The target is small ribosomal subunit protein bS16 from Bacillota.

Target sequence, whose residues carry no prefix: MIKIRLARLGAKKKPIYRVVVADVRNARNNGRPVATIGQYDPAKSLSEALTVDTEAALEWLGKGAQPTDTIRSLFKRAGIMAQFEASKK

Starting antibody Fv, numbered sequentially along the heavy (H:) and light (L:) chains: VH: EVQLLESGGGLVQPGGSLRLSCAASGFTFSDFSMSWVRQAPGKGLEWVSSINKFGGSPYYADSVKGRFTISRDNSKNTLYLQMNSLRAEDTAVYYCARRNDGLGPSPDSEPVWGQGTTVTVSS VL: QAVLTQPASLSASPGASASLTCTLRSGINVDIKIIYWYQQKPGSPPQYLLRYLSDSMKQQGSGVPSRFSGSKDASANAGILLISGLQSEDEADYYCMIRYDGREVFGGGTKLTVL

Co-folded model of the target and the binder:
Amino acid sequence: MIKIRLARLGAKKKPIYRVVVADVRNARNNGRPVATIGQYDPAKSLSEALTVDTEAALEWLGKGAQPTDTIRSLFKRAGIMAQFEASKK
Amino acid sequence: EVQLLESGGGLVQPGGSLRLSCAASGFTFSDFSMSWVRQAPGKGLEWVSSINKFGGSPYYADSVKGRFTISRDNSKNTLYLQMNSLRAEDTAVYYCARRNDGLGPSPDSEPVWGQGTTVTVSS
Amino acid sequence: QAVLTQPASLSASPGASASLTCTLRSGINVDIKIIYWYQQKPGSPPQYLLRYLSDSMKQQGSGVPSRFSGSKDASANAGILLISGLQSEDEADYYCMIRYDGREVFGGGTKLTVL
């Protein structure tokens, strides 16, 4: 099972996150992600907080990667979920 | 005005090394992923390597993996390509390219190419 | 098998239309790929033309005339660059590109001749 999730990066009081693709079966494999496809800085405005490689995101979604609820919400706000649904039509 | 200016090309013998630089101006360099693309004489475009703005591992074409290293210095607005163990088939014009991030909400993030720098690998 | 296949050459008359195809390898679905198009004239670097995911999700390059447009033929698994009202300055090499498996992959290019 492949998931798209946030991974913490940065200071404990002001965390910045990477958007990572991870195989949950490999969590025992020291948690290394399969890919890093973006960054999320919650301290920025909503329109600036998420930066993502949209093409990588679409590719992983197309392969059946499951976004966490947080990622799904961020991708929806960024228009990535709409792009993915439009591409399936 | 967005500009990318490659340098560091030249004539080198097989097995030699070169380091290419790409000086960026007119945009916030750290906001963009970057690529190197090459074109051998009379041939098409071949992607060489990419480095994203997020960190993480760069990507390499199979033909250069283990020999070439892409890097960036955001404080100098500069992209680099260290080329080691050069071969005759590495002879090409090398272009620096600014990547876009798909079709997201930033309409100003279109691809931009430099003028290229020529690398010739010949005995 | 090549990831992207483009015809090597195409000829068309001034004022006519040219339809340049970029066929993706079986196993890569054109529907989810943004297709990038570049023009290259002799002695010059490539110039970005446009990118196309769908009619609602596309982007024209700055200063690129509206007679250049993108589309897809899903049944052929192909991206399409349409150039209408062909002019002599449209004579060039045209490359498609996709991002695939962490890579940027170019087609072999099509040489367009305007007769």

All structures and binding effects described here come from computational prediction, not from measurement.

L:Arg99, in CDR-L3, lies against the target's Glu55 and forms a salt bridge with it. Would leaving L:Arg99Gly off the panel mean missing a better binder?

Result: No; predicted binding declines steeply, so the starting design remains the reference, the best design so far. The variant has no reliably modelled pose. Glycine offers neither a positive charge nor a side chain to rest on Glu55, which probably explains the loss.

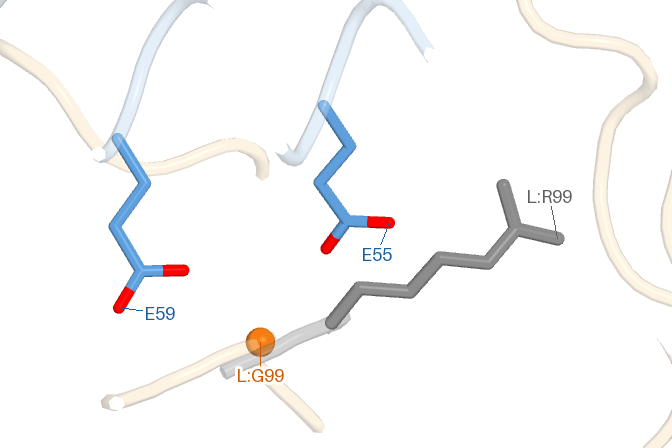
L:Arg99Gly near Glu55 and Glu59, with the old side chain in gray, the new residue in orange and target residues in blue. Each close-up shows one of several predicted models, with close polar atoms joined by dashes; a bond that most other predictions lack is treated as absent in the text.

H:Phe54, in CDR-H2, covers the target's Ile37, Gly38, Thr51, Val52 and Asp53, while L:Ile32, in CDR-L1, only grazes Leu58, Glu59, Gly62 and Ser87. Does H:Phe54Asn + L:Ile32Val bind more tightly or more loosely than the reference?

Result: Far more loosely, by prediction, and the complex cannot be modelled with confidence. A small, polar asparagine seems a poor replacement for an aromatic ring spread over the target's strands, although the effects of the two substitutions cannot be separated.

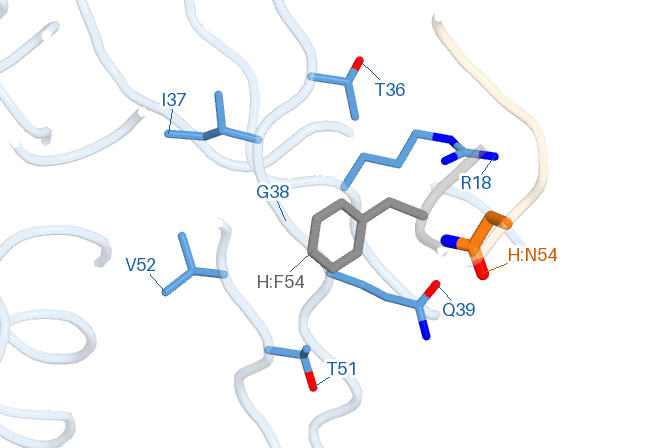
H:Phe54Asn, laid onto the reference pose, near target residues including Ile37, Gly38, Thr51 and Val52.

L:Lys33, in CDR-L1, makes a salt bridge with Glu59 on a target helix. Is L:Lys33Asn deleterious to binding?

Result: Yes, it is predicted to be deleterious. No dependable pose emerges, but asparagine is shorter and uncharged, so the likely cost is the ion pair with Glu59.

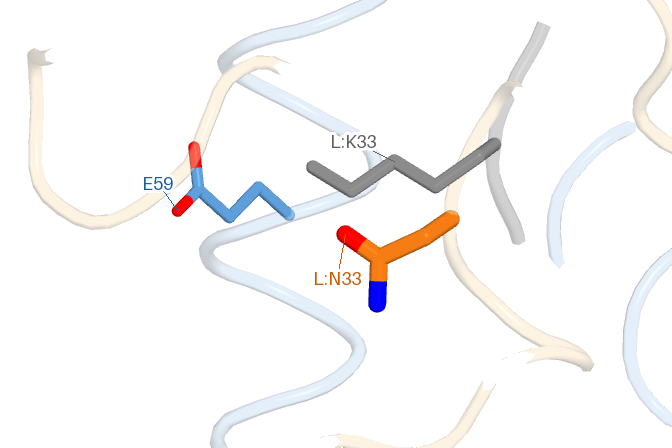
L:Lys33Asn beside the target's Glu59.

The reference still has L:Arg99 paired with Glu55. In which direction does affinity move with L:Arg99Pro?

Result: Sharply downward in the prediction, with the binding pose left uncertain. Proline restricts the backbone whereas glycine frees it, yet both fare badly. That points to the missing arginine side chain as the shared cause.

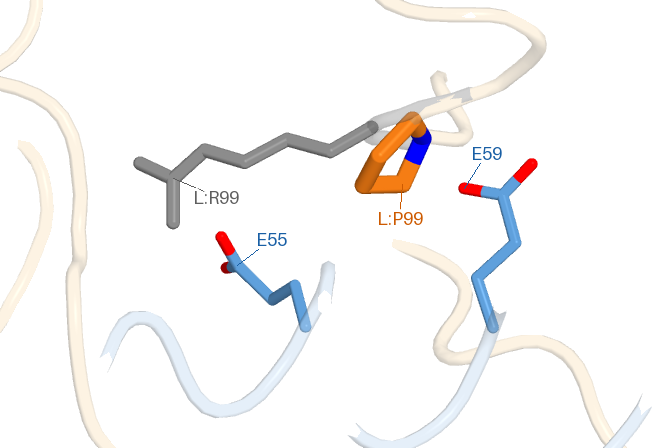
L:Arg99Pro with the target's Glu55 and Glu59.

L:Asp101, in CDR-L3, hydrogen-bonds through its backbone to Glu59. How does L:Asp101Arg look for binding?

Result: Poor; computed binding deteriorates, and there is no trustworthy pose to inspect. Arginine could in principle make the same backbone bond, so the reversed charge is the more plausible problem, with the target's positive Lys63 nearby.

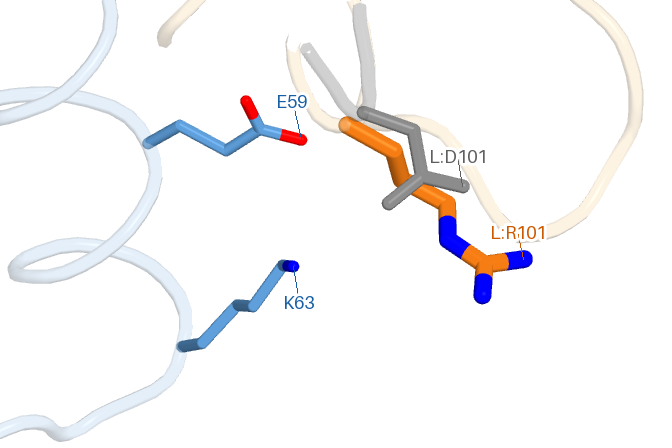
L:Asp101Arg with the target's Glu59 and Lys63.

At the same position, where the aspartate's backbone bonds to Glu59, would L:Asp101Lys disrupt binding?

Result: Yes, predicted binding is severely disrupted, again without a reliable pose. Losses with both basic residues suggest that positive charge is unwelcome near Lys63. The contacts do not explain why lysine fares worse than arginine.

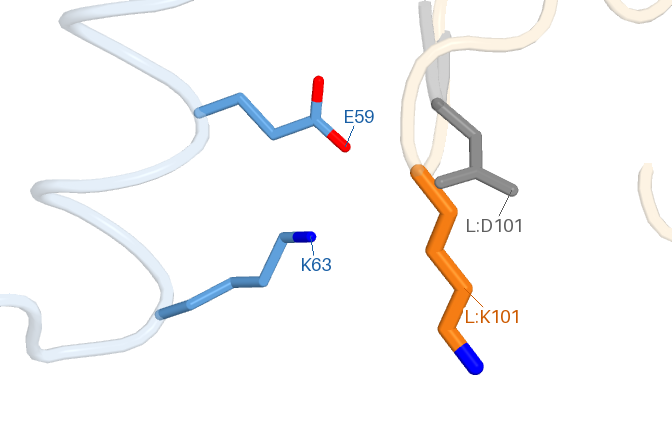
L:Asp101Lys with the target's Glu59 and Lys63.

H:Gly55, in CDR-H2, makes no consistent contact with the target, and L:Ser54, in CDR-L2, just brushes Ala86. Would dropping H:Gly55Asp + L:Ser54Asn mean missing a better binder?

Result: Yes, keep it; it is predicted to bind far better and becomes the reference. H:Asp55 rests on Thr36 and hydrogen-bonds to it, while L:Asn54 has no stable contact in this model. Elsewhere, H:Asn52 gains a hydrogen bond to the backbone of Thr36, and H:Asp101 meets Asp53 and forms a backbone-to-backbone bond with Thr54. A carboxylate is a good acceptor for a threonine, so anchoring this strand is a plausible source of the gain, but neither substitution is tested alone.

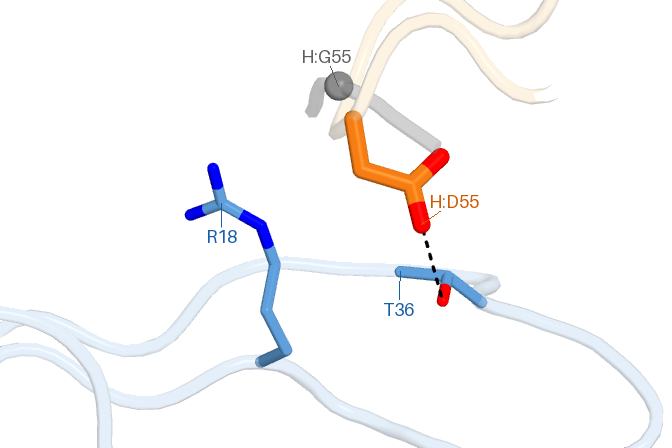
H:Gly55Asp with the target's Arg18 and Thr36.

In the new reference, L:Lys33 keeps its salt bridge to Glu59. Does L:Lys33Tyr make binding tighter or looser?

Result: Looser, according to the model. Tyrosine lies against Glu59 and hydrogen-bonds to it, so contact survives. As with asparagine, a neutral polar group apparently cannot stand in for the positive charge.

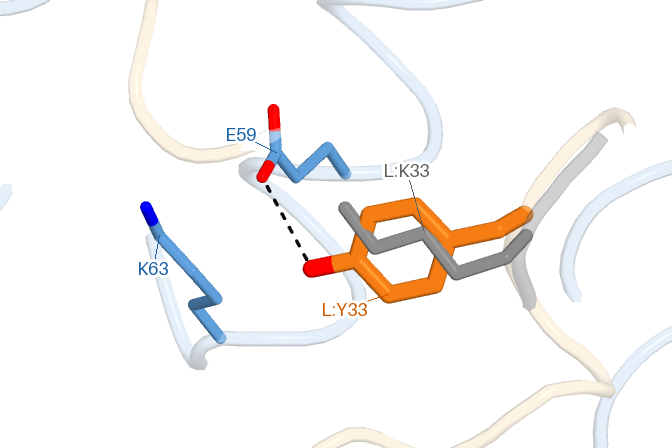
L:Lys33Tyr with the target's Glu59 and Lys63.

L:Met57, in CDR-L2, leans on the helical target residue Gln83. Is L:Met57Gln deleterious to binding?

Result: No, it is predicted to be about neutral, and the reference keeps methionine. Glutamine preserves the packing and adds a hydrogen bond to Gln83. That bond may only repay the cost of taking two amides away from water.

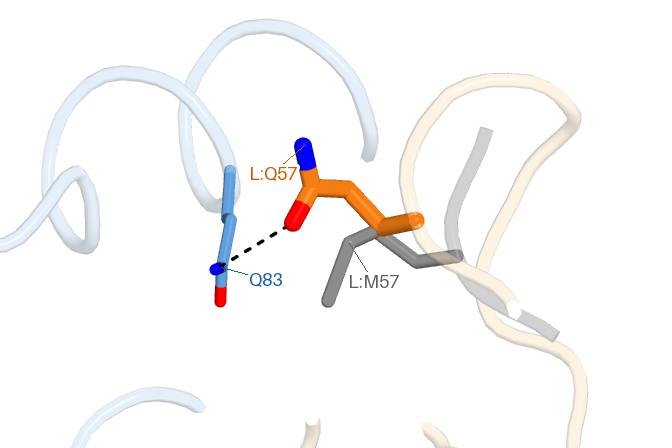
L:Met57Gln beside the target's Gln83.

L:Asp31, in CDR-L1, makes only glancing contact with Ser87. Which way does affinity move with L:Asp31Gly?

Result: Predicted affinity moves upward, and this variant becomes the reference. Glycine itself still hardly reaches Ser87, but its neighbour L:Ile32 now settles against that residue. The benefit may be indirect, with a more flexible backbone letting the loop fit the helix more closely.

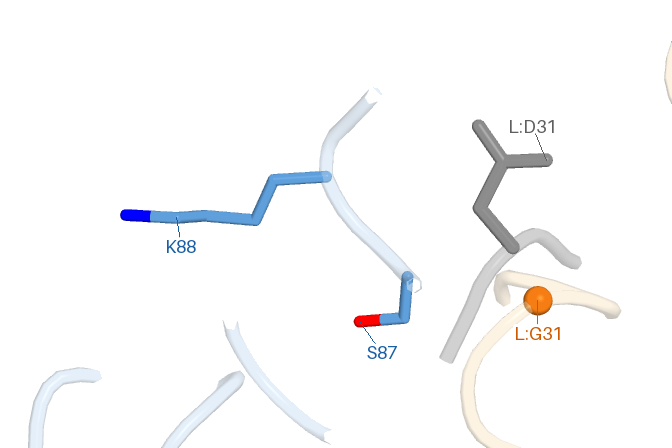
L:Asp31Gly with the target's Ser87 and Lys88.

L:Lys33 pairs with Glu59, and L:Ser56, in CDR-L2, lightly touches Gln83. How does L:Lys33Trp + L:Ser56Asn look for binding?

Result: Very poor; modelled binding deteriorates greatly. Tryptophan lies across Glu59 and Lys63 with no salt bridge, and L:Asn56 finds no lasting partner. New contacts join L:Ile32 to Gly62 and L:Leu53 to Ser87, and L:Arg51 forms a salt bridge with Glu55. Meanwhile H:Phe54 leaves Gln39, L:Ile32 leaves Ser87, and L:Asn54 loses a hydrogen bond to Gln83 that it makes in the current reference. Losing the lysine's charge fits the earlier results at this position, though either substitution could contribute.

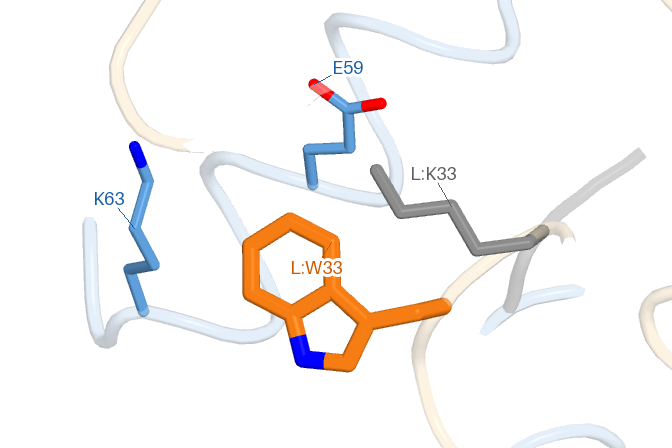
L:Lys33Trp with the target's Glu59 and Lys63.

L:Ile34, in CDR-L1, sits against Glu55, and L:Asn54 hydrogen-bonds to Gln83. Would L:Ile34Tyr + L:Asn54Leu disrupt binding?

Result: No, predicted binding looks essentially undisturbed, and the reference stays as it is. Tyrosine maintains contact with Glu55, leucine trades the hydrogen bond for packing against Ala86 and Ser87, and L:Arg51 gains a salt bridge to Glu55. Both substitutions may be harmless, or their effects may cancel.

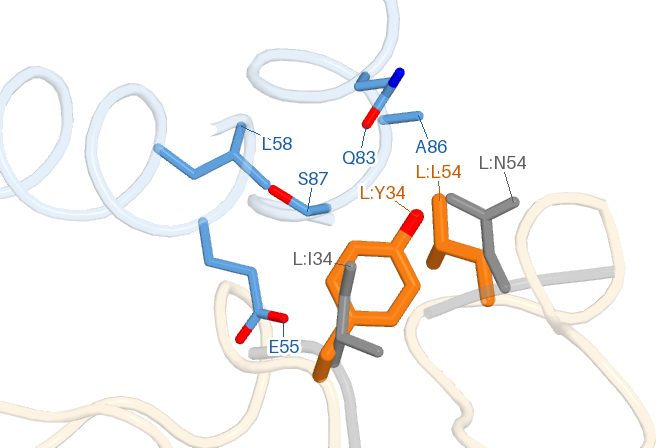
L:Ile34Tyr + L:Asn54Leu with the target's Glu55, Leu58, Gln83, Ala86 and Ser87.

By now L:Asp101 makes a salt bridge with Lys63 as well as its backbone bond to Glu59. Would dropping L:Asp101Ile mean missing a better binder?

Result: No, drop it; computed binding declines. Isoleucine retains the backbone bond but loses the salt bridge, and L:Ile32 slips off Ser87. Since an uncharged replacement also suffers, the aspartate's negative charge appears useful in itself.

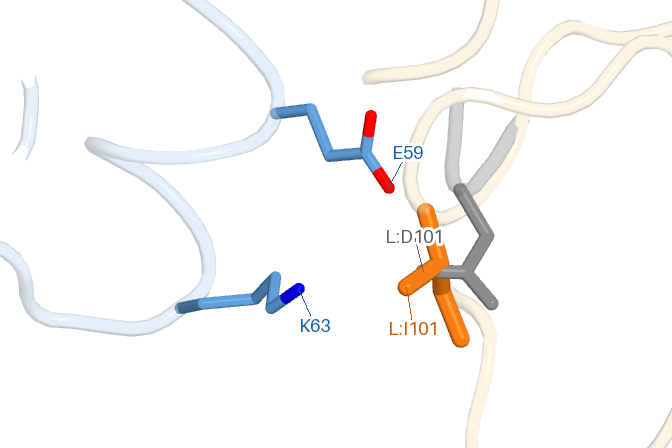
L:Asp101Ile with the target's Glu59 and Lys63.

The reference still has L:Ile34 resting on Glu55. Does the L:Ile34Ala variant bind more tightly or more loosely?

Result: More tightly, by prediction, and it becomes the reference. Alanine still touches Glu55, and H:Leu103 of CDR-H3 now reaches that glutamate too. The smaller side chain may let the heavy-chain loop approach, although the neutral variant containing L:Ile34Tyr cautions against assuming that bulk here is always harmful.

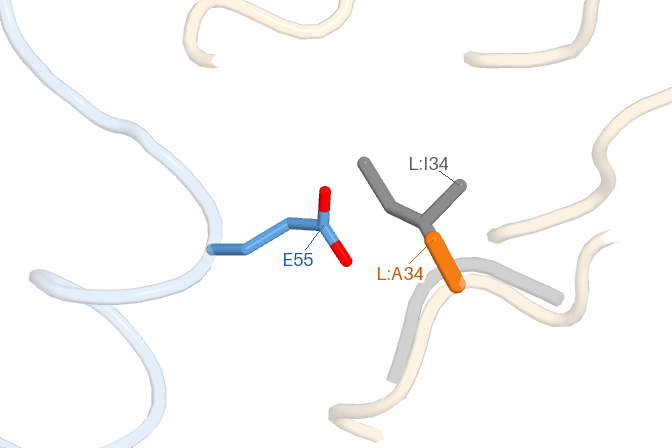
L:Ile34Ala beside the target's Glu55.

H:Asp101, in CDR-H3, has no persistent target contact in this reference. Is H:Asp101Asn deleterious to binding?

Result: No, the computed effect is about neutral, and aspartate stays. Asparagine likewise makes no steady contact, so the charge here probably matters little. A hydrogen bond from L:Ser56 to Gln83 disappears at no evident cost.

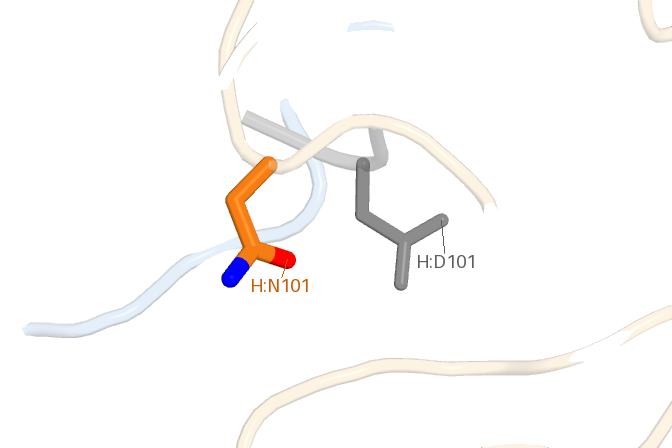
H:Asp101Asn, with the reference binder laid onto the variant's pose and no target residue close enough to be drawn.

H:Lys53, in CDR-H2, now only skims Thr51, and L:Tyr100, in CDR-L3, has marginal contact with Glu59. In which direction does affinity move with H:Lys53Tyr + L:Tyr100His?

Result: Downward, in the prediction. H:Tyr53 packs against Thr51, L:His100 hydrogen-bonds to Glu59, and L:Asn54 gains a bond to Ser87. However, L:Asp101 comes close to the like-charged Glu59, H:Asn52 loses its bond to the Thr36 backbone, H:Phe54 leaves Gln39, and L:Ser56 no longer bonds to Gln83. These disturbances seem to outweigh the local gains, and neither substitution can be blamed alone.

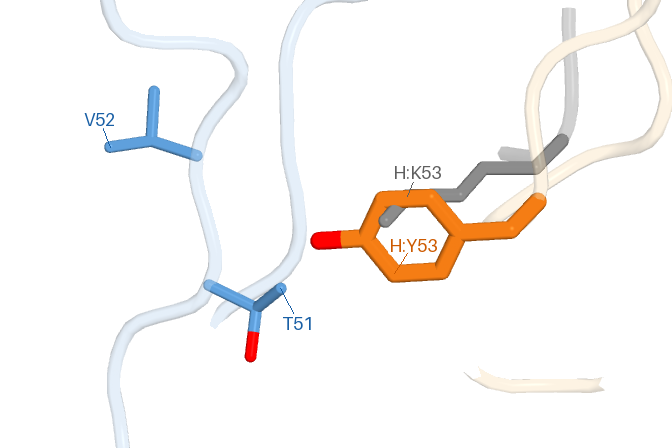
H:Lys53Tyr with the target's Thr51 and Val52.

The best design overall carries H:Gly55Asp + L:Asp31Gly + L:Ile34Ala + L:Ser54Asn. It is predicted to bind far better than the start, and its interface is modelled with confidence.

Final sequence: VH: EVQLLESGGGLVQPGGSLRLSCAASGFTFSDFSMSWVRQAPGKGLEWVSSINKFDGSPYYADSVKGRFTISRDNSKNTLYLQMNSLRAEDTAVYYCARRNDGLGPSPDSEPVWGQGTTVTVSS VL: QAVLTQPASLSASPGASASLTCTLRSGINVGIKAIYWYQQKPGSPPQYLLRYLNDSMKQQGSGVPSRFSGSKDASANAGILLISGLQSEDEADYYCMIRYDGREVFGGGTKLTVL

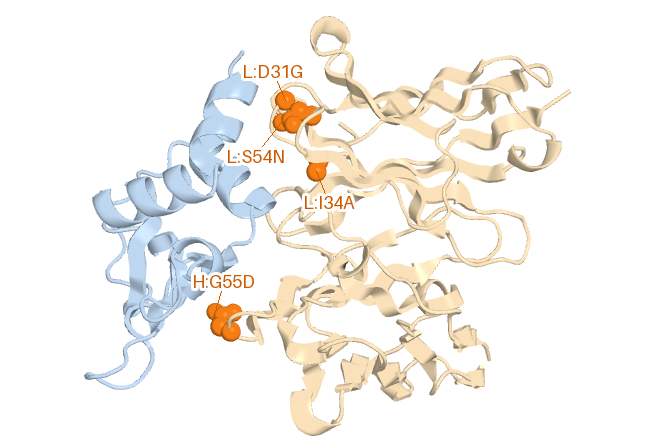
The whole final complex, with the target in pale blue, the binder in pale orange and side chains that differ from the start as orange spheres.

Against this target, the predictions favor matched charges along the helix bearing Glu55, Glu59 and Lys63. L:Arg99 pairs with Glu55 and the nearby loop residue Asp53, L:Lys33 with Glu59, and L:Asp101 with Lys63. Around Glu55, they favor a small L:Ala34 alongside a hydrogen bond from L:Tyr36 and packing from H:Leu103.

On the target's strands, the favored arrangement is an aromatic H:Phe54 spanning Thr36 to Gln39, Thr51 and Val52, with the polar H:Asn52 and H:Asp55 bonding to Thr36, though the evidence here comes from paired substitutions. Near Gln83 and Ser87, a flexible L:Gly31 appears to help L:Ile32 pack. The CDR-L2 contacts with Gln83 look more forgiving, with methionine and glutamine serving about equally at L:57.

The predictions argue against removing or reversing the charges of L:Lys33, L:Arg99 and L:Asp101, against trading the salt bridge of L:Lys33 for aromatic packing and, less certainly, against shrinking H:Phe54 or adding contacts that displace existing ones on the strands.